Researcher: Which surface of the target, an Actinomycetes PadR N-terminal domain-containing transcription regulator, does this antibody Fv cover?

Target: MTGPTRAVLHVFLSADDVDHYGLAIGAATRLPSGTVHPILARLEGLDWLSSRWEDVDPADAGRPRRRLYRLTESGRTQARAAVAAADERRARLARRPALTPVQP

Starting design: VH: QVQLVQSGAEVKKPGASVKVSCKAFGYNFLMYAIHWVRQAPGQGLEWVGWIVPSFGVTRYAQKFQGRVTMTRDTSISTAYMELSRLRSDDTAVYYCARKNVTLGMALDSWGQGTMVTVSS VL: DIQMTQSPSSVSASVGDRVTIACQASQYISKDLNWYQQRPGKAPQLLIYAASTLQSGVPSRFSGSGSGTDFTLTINSLQPEDFATYYCQQSYSSVYTFGGGTKLEIK

This is the structural model for those sequences.
Amino acid sequence: MTGPTRAVLHVFLSADDVDHYGLAIGAATRLPSGTVHPILARLEGLDWLSSRWEDVDPADAGRPRRRLYRLTESGRTQARAAVAAADERRARLARRPALTPVQP
Amino acid sequence: QVQLVQSGAEVKKPGASVKVSCKAFGYNFLMYAIHWVRQAPGQGLEWVGWIVPSFGVTRYAQKFQGRVTMTRDTSISTAYMELSRLRSDDTAVYYCARKNVTLGMALDSWGQGTMVTVSS
Amino acid sequence: DIQMTQSPSSVSASVGDRVTIACQASQYISKDLNWYQQRPGKAPQLLIYAASTLQSGVPSRFSGSGSGTDFTLTINSLQPEDFATYYCQQSYSSVYTFGGGTKLEIK
């Protein structure tokens, strides 16, 4: 899992039962849209995200509709596991003893 | 250092509203949800809700639905909680806290608390 | 909402004692259970997350265990600074709930 992908997943996990949109994800992660968009597309292709168009009339809102993304039930489980596995791997490497050959 | 600094103590009459601020320092405000938790004198912790600063999306505990509004101003890294139609049992210390997804979804940094006293 | 039941509500103990605090969830919460310490007049502080992982700077005399619905916090060899109120809190749901707290008092 790449650093940019972890940052995007962090945003979704910060509020894992609501919709997010690309511009806000880019602002939060400090990633350019050219990086965020392919990550969202890949995660949607894995069924970790689902997406829909915002339910607004563009004329009333004074802007185009936004593409809204949300973690699927599978995506929530997988994203939490992926972040936990990355953290555990780093912690395990930091804990390797140089002088402890016997397991307790 | 991660720090959350809250506005000062408030004294209110029943029926009024209060707005508490929480200014974030030392981290990317847009990456972390802000939770609000209150504690009545001598009592335990009670969750009020959260806000996602990047788009202002909120979730409130059912007992506060319709009386609480959480907002933020991303230009000054500040979250707000407003509680309306105050009554004496709203007297409490109100805390803001940061949710950290890499630390078990725990609230890893807390503001100092804001005492809100509701009395006639 | 997931109810968190914490026991005992208070405990008196002496410096050097071992204390165990229990927390039970009304439904399965995996290891999504966090512990906070609150000293009088202070904000809560994260002590343990993910049931058993110590927050940075927390002394090793603190430990957490459990999974599913039943969790414990253990303090080995109490120190004067450990006399505080302890709260468990589940983060399994996006609607967070806290246990009622356990006040640890000096005997």

Modeller: It covers the helix bearing H10 and S14, the loop from A15 to Y21, and helical patches around A28 and R80. Every structure and binding effect here is computed, not measured. Antibody residues carry HC or LC for heavy or light chain, unprefixed residues are the target's, and numbering is sequential along each chain. The template is the best design so far.

Researcher: In CDR-H1, HC L30 rests on A28, while HC M31 nestles among A7, H10, V11, A28 and T29, its backbone hydrogen-bonding to H10. Would HC L30Y/M31S be a gain or a loss for binding?

Modeller: A large predicted loss, with no reliable binding pose. Serine is probably too short for that largely nonpolar patch, but the bulkier tyrosine may also contribute.

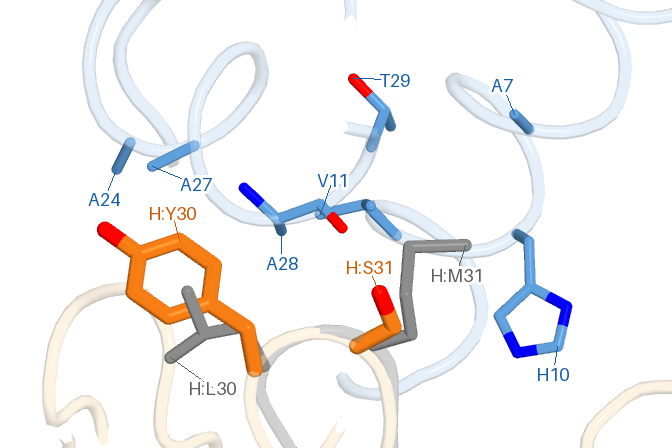
HC L30Y/M31S laid onto the template's pose, with old side chains gray, new ones orange, and target residues including H10, V11 and A28 blue. Here and below, any dashes link polar atoms that lie close in one sampled model; the description keeps to bonds found in a majority of the models.

Researcher: HC F55 in CDR-H2 lies against H20, Y21 and A24. HC K99 in CDR-H3 contacts S14 and hydrogen-bonds to the L13 and S14 backbone. Should HC F55S/K99G go into affinity maturation?

Modeller: No; predicted binding falls sharply, and the antibody's placement becomes uncertain. Losing lysine's hydrogen bonds at the helix end is a plausible cause, though the mutations' effects cannot be separated.

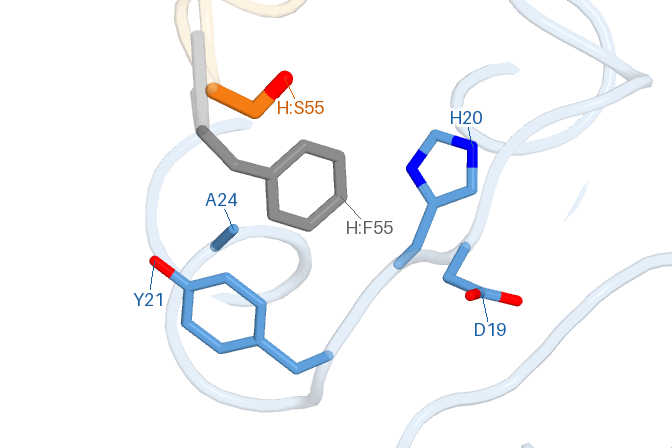
HC F55S beside D19, H20, Y21 and A24.

Researcher: HC R59 in CDR-H2 forms a salt bridge with D17. How does HC R59N change affinity?

Modeller: It is predicted to lower it greatly, leaving no dependable pose. Short, neutral asparagine presumably cannot replace that charge pairing.

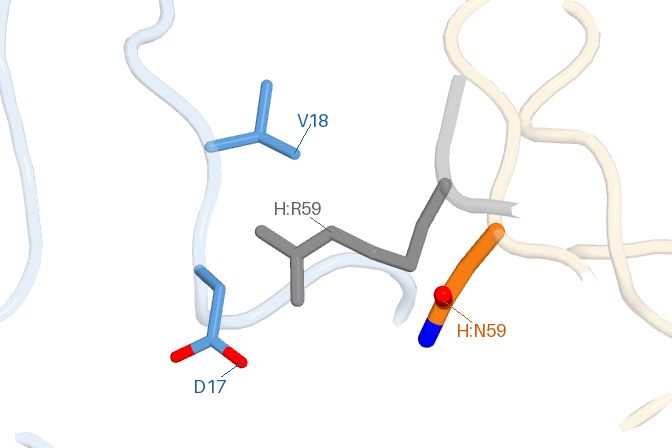
HC R59N beside D17 and V18.

Researcher: In CDR-H1, HC N28 hydrogen-bonds to the A28 backbone and HC A33 grazes S14. Would HC N28H/A33L be a gain or a loss?

Modeller: Neither, by prediction, so the template stands. Histidine keeps the bond and adds packing and a hydrogen bond with R30. Leucine meets S14 and A15, and HC F55 reaches V18. However, HC M31 loses its bond to H10, and HC W50 and HC V52 leave A15, perhaps cancelling the gains.

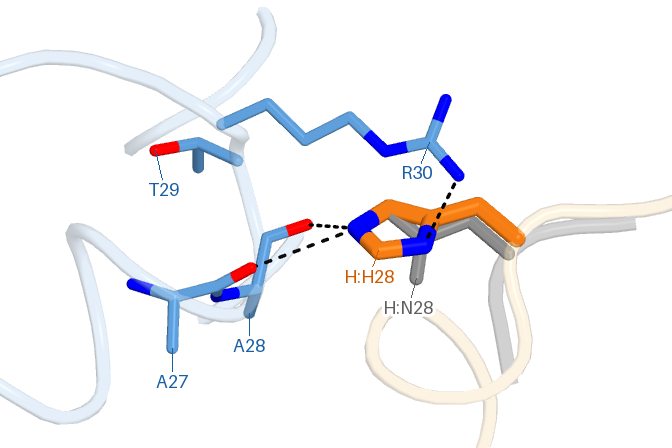
HC N28H beside A27, A28, T29 and R30.

Researcher: Should HC N28Q, changing that same partner of the A28 backbone, go into maturation?

Modeller: Optional; modelled binding seems unaffected, and it is left out. Glutamine drops the hydrogen bond and only brushes R30, suggesting that the bond contributes little.

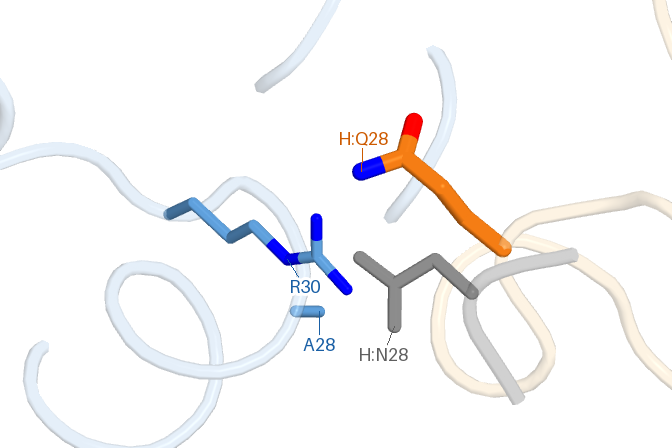
HC N28Q beside A28 and R30.

Researcher: HC W50 in CDR-H2 covers A15 and V18. How does HC W50S change affinity?

Modeller: Predicted affinity drops steeply, and no convincing pose emerges. Serine probably cannot cover these nonpolar loop residues as the broad indole ring does.

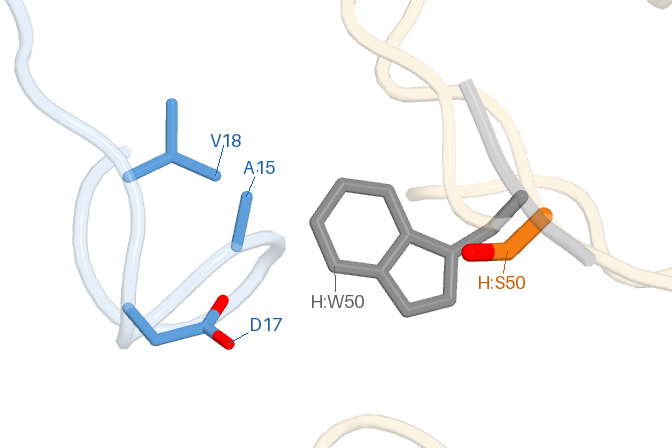
HC W50S beside A15, D17 and V18.

Researcher: HC A33 skims S14, and HC M105 in CDR-H3 leans on L13 and R80. Would HC A33S/M105Q be a gain or a loss?

Modeller: A predicted gain, and this becomes the template. Serine fits against S14 and hydrogen-bonds to its backbone, while glutamine keeps R80 but releases L13. The added bond may help, as may a polar neighbour for arginine, but neither mutation can take sole credit.

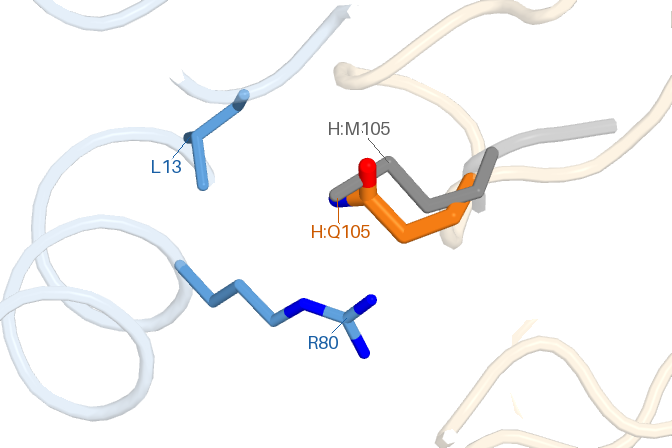
HC M105Q beside L13 and R80.

Researcher: HC N28 still bonds to the A28 backbone. Should HC N28W go into maturation?

Modeller: Optional; computed binding is about the same, so the template stays. Tryptophan hydrogen-bonds to the A27 and A28 backbone and lies against R30, while HC M31 loses V11. The position seems tolerant, with little reward for extra contacts.

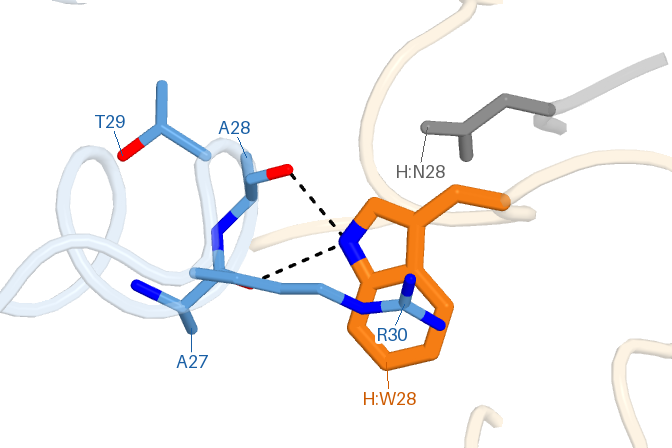
HC N28W beside A27, A28, T29 and R30.

Researcher: HC N100 in CDR-H3 has no lasting contact with the target. How does HC N100S change affinity?

Modeller: It is expected to leave it unchanged and is not kept. Serine makes no stable contact either. HC V101 picks up S14 and HC T102 picks up V83, possibly offset by HC W50 losing A15 and LC Y92 losing its bond to R76.

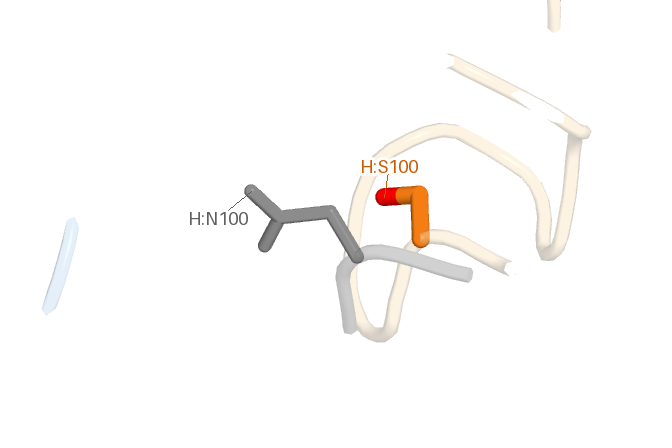
HC N100S, with no target residue close enough to draw.

Researcher: HC Q105 sits against R80. Would HC Q105G be a gain or a loss?

Modeller: A predicted loss, so glutamine stays. Glycine makes no consistent target contact, and HC W50 loses V18. A side chain here probably supplies packing and may steady the loop.

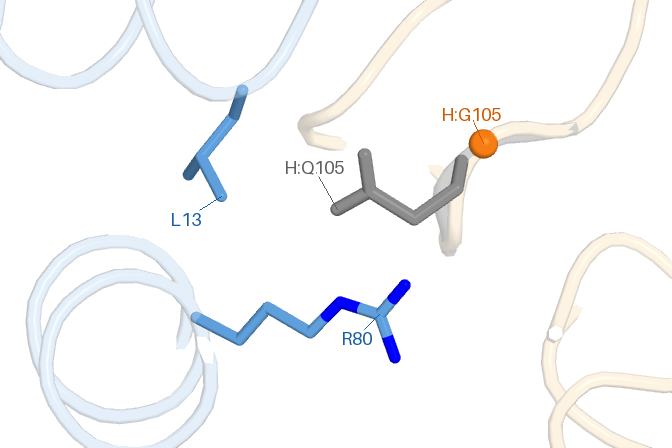
HC Q105G beside L13 and R80.

Researcher: LC Y92 in CDR-L3 hydrogen-bonds to R76 through its own backbone. Should LC Y92Q go into maturation?

Modeller: Yes; it seems to boost predicted binding and joins the template. The same backbone bond persists, so the contacts do not explain the improvement.

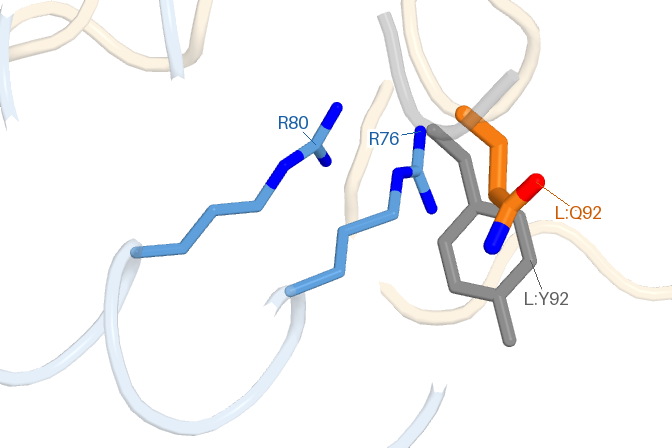
LC Y92Q beside R76 and R80.

Researcher: HC M31 occupies the patch formed by A7, H10, V11, A28 and T29. How does HC M31N change affinity?

Modeller: It lowers predicted affinity drastically, with no trustworthy pose. A short, polar amide is probably a poor substitute for methionine's hydrophobic reach.

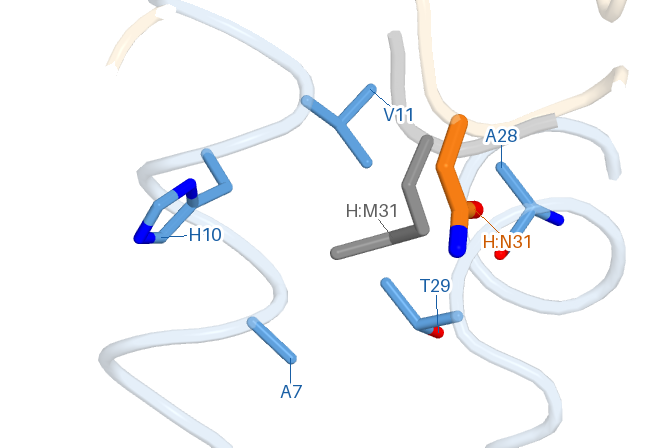
HC M31N beside A7, H10, V11, A28 and T29.

Researcher: LC S93 in CDR-L3 only just reaches R76. Would LC S93D be a gain or a loss?

Modeller: Neither is predicted, and serine stays. Aspartate also merely brushes R76, so the opposite charges apparently form no useful salt bridge.

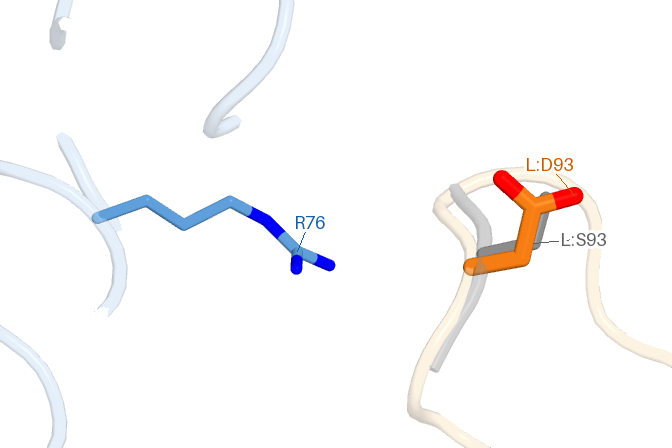
LC S93D beside R76.

Researcher: Should HC M31W, replacing the methionine between A7, H10, V11, A28 and T29, go into maturation?

Modeller: No; it severely undermines modelled binding, and the pose is unresolved. Tryptophan is probably too bulky and rigid. Taken with asparagine, this suggests that shape matters alongside hydrophobicity.

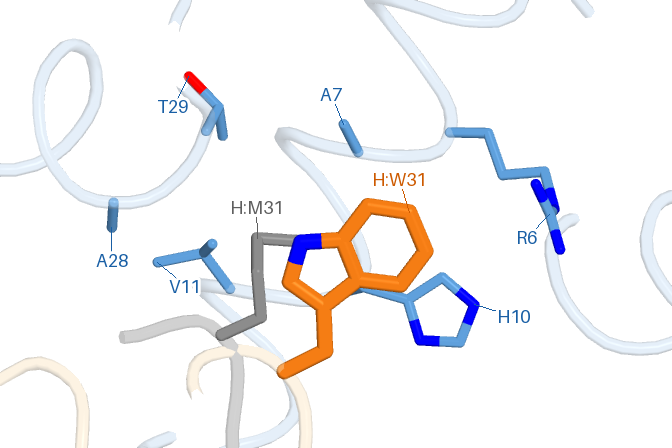
HC M31W beside R6, A7, H10, V11, A28 and T29.

Researcher: HC F55 presses against H20, Y21 and A24. How does HC F55N change affinity?

Modeller: It is predicted to raise it and enters the template. Asparagine trades the ring's packing for a hydrogen bond to H20. HC K99 regains a bond to the S14 backbone that had lapsed, while LC S91 loses its backbone bond to R80. A well-placed polar partner may suit H20 better. Since the ring is dispensable, HC K99G looks more suspect in HC F55S/K99G, although serine need not behave like asparagine.

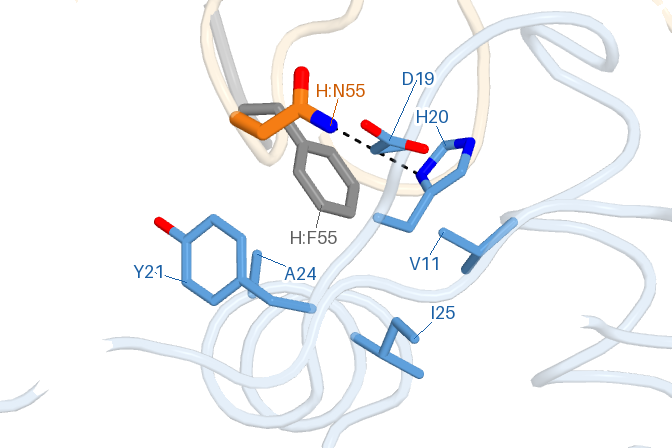
HC F55N beside target residues including H20, Y21 and A24.

Researcher: HC L30 now touches A27 and A28, and HC T102 in CDR-H3 touches D87. Would HC L30E/T102K be a gain or a loss?

Modeller: A large predicted loss. Glutamate retains only A28. Lysine contacts H10 and D87 but approaches the positively charged R90, and LC S91 recovers its bond to R80. Repulsion from R90, a charge placed against nonpolar alanine, or both could be responsible.

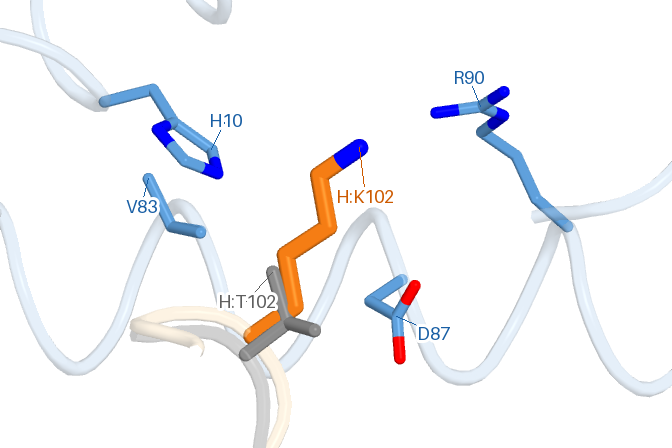
HC T102K beside H10, V83, D87 and R90.

Researcher: HC S54 in CDR-H2 lightly touches V11, A24 and A28. Should HC S54T go into maturation?

Modeller: No; it seems to weaken predicted binding. Threonine settles against A28 and LC S91 regains its bond to R80, so the contacts offer no clear explanation.

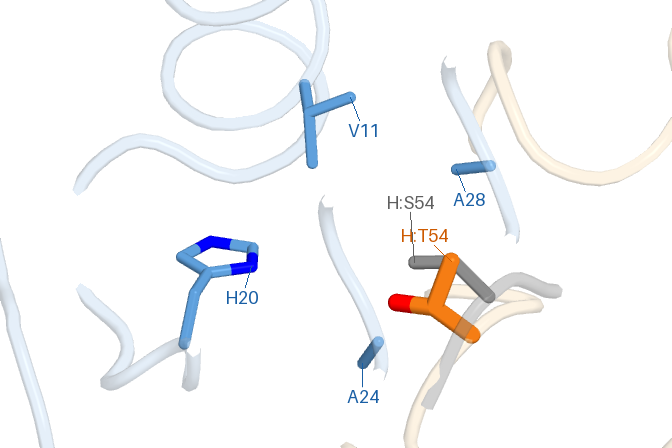
HC S54T beside V11, H20, A24 and A28.

Researcher: Which design is best overall?

Modeller: The one carrying HC A33S/F55N/M105Q and LC Y92Q. It is predicted to bind far better than the start, with a confidently modelled interface.

Final design: VH: QVQLVQSGAEVKKPGASVKVSCKAFGYNFLMYSIHWVRQAPGQGLEWVGWIVPSNGVTRYAQKFQGRVTMTRDTSISTAYMELSRLRSDDTAVYYCARKNVTLGQALDSWGQGTMVTVSS VL: DIQMTQSPSSVSASVGDRVTIACQASQYISKDLNWYQQRPGKAPQLLIYAASTLQSGVPSRFSGSGSGTDFTLTINSLQPEDFATYYCQQSQSSVYTFGGGTKLEIK

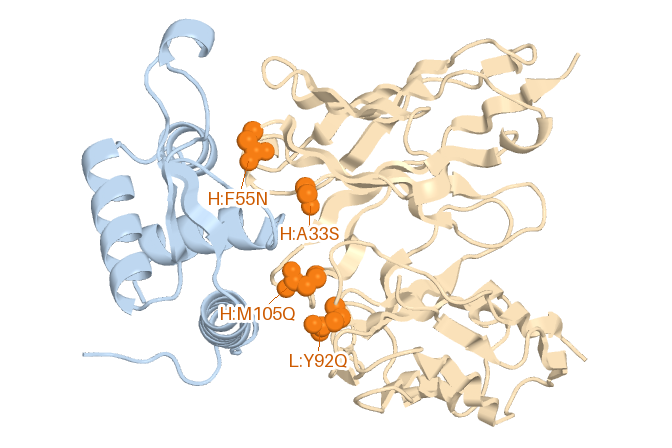
The whole final complex, with the target pale blue, the binder pale orange, and side chains that differ from the start as orange spheres.

Researcher: What does this target want from a binder?

Modeller: The predictions favor flexible, hydrophobic HC M31 between the helices, broad, aromatic HC W50 over A15, and positive HC R59 opposite D17. HC K99, bonding to the L13 and S14 backbone, also looks worth keeping, on less direct evidence. The salt bridge from LC D32 to R80 persists, though no mutation tests it.

Around these, they favor neutral polar side chains: HC N55 bonding to H20, LC Q92 near R76, and HC S33 at S14 together with HC Q105, although the latter's contact with R80 is not evident in the final model. HC N28 tolerates varied replacements without benefit.

They argue against short polar or very bulky replacements for HC M31, shrinking HC W50 or HC R59, stripping HC Q105 to glycine, branching at HC S54, and the paired charges of HC L30E/T102K. Extra contacts alone are a poor guide to better predicted binding.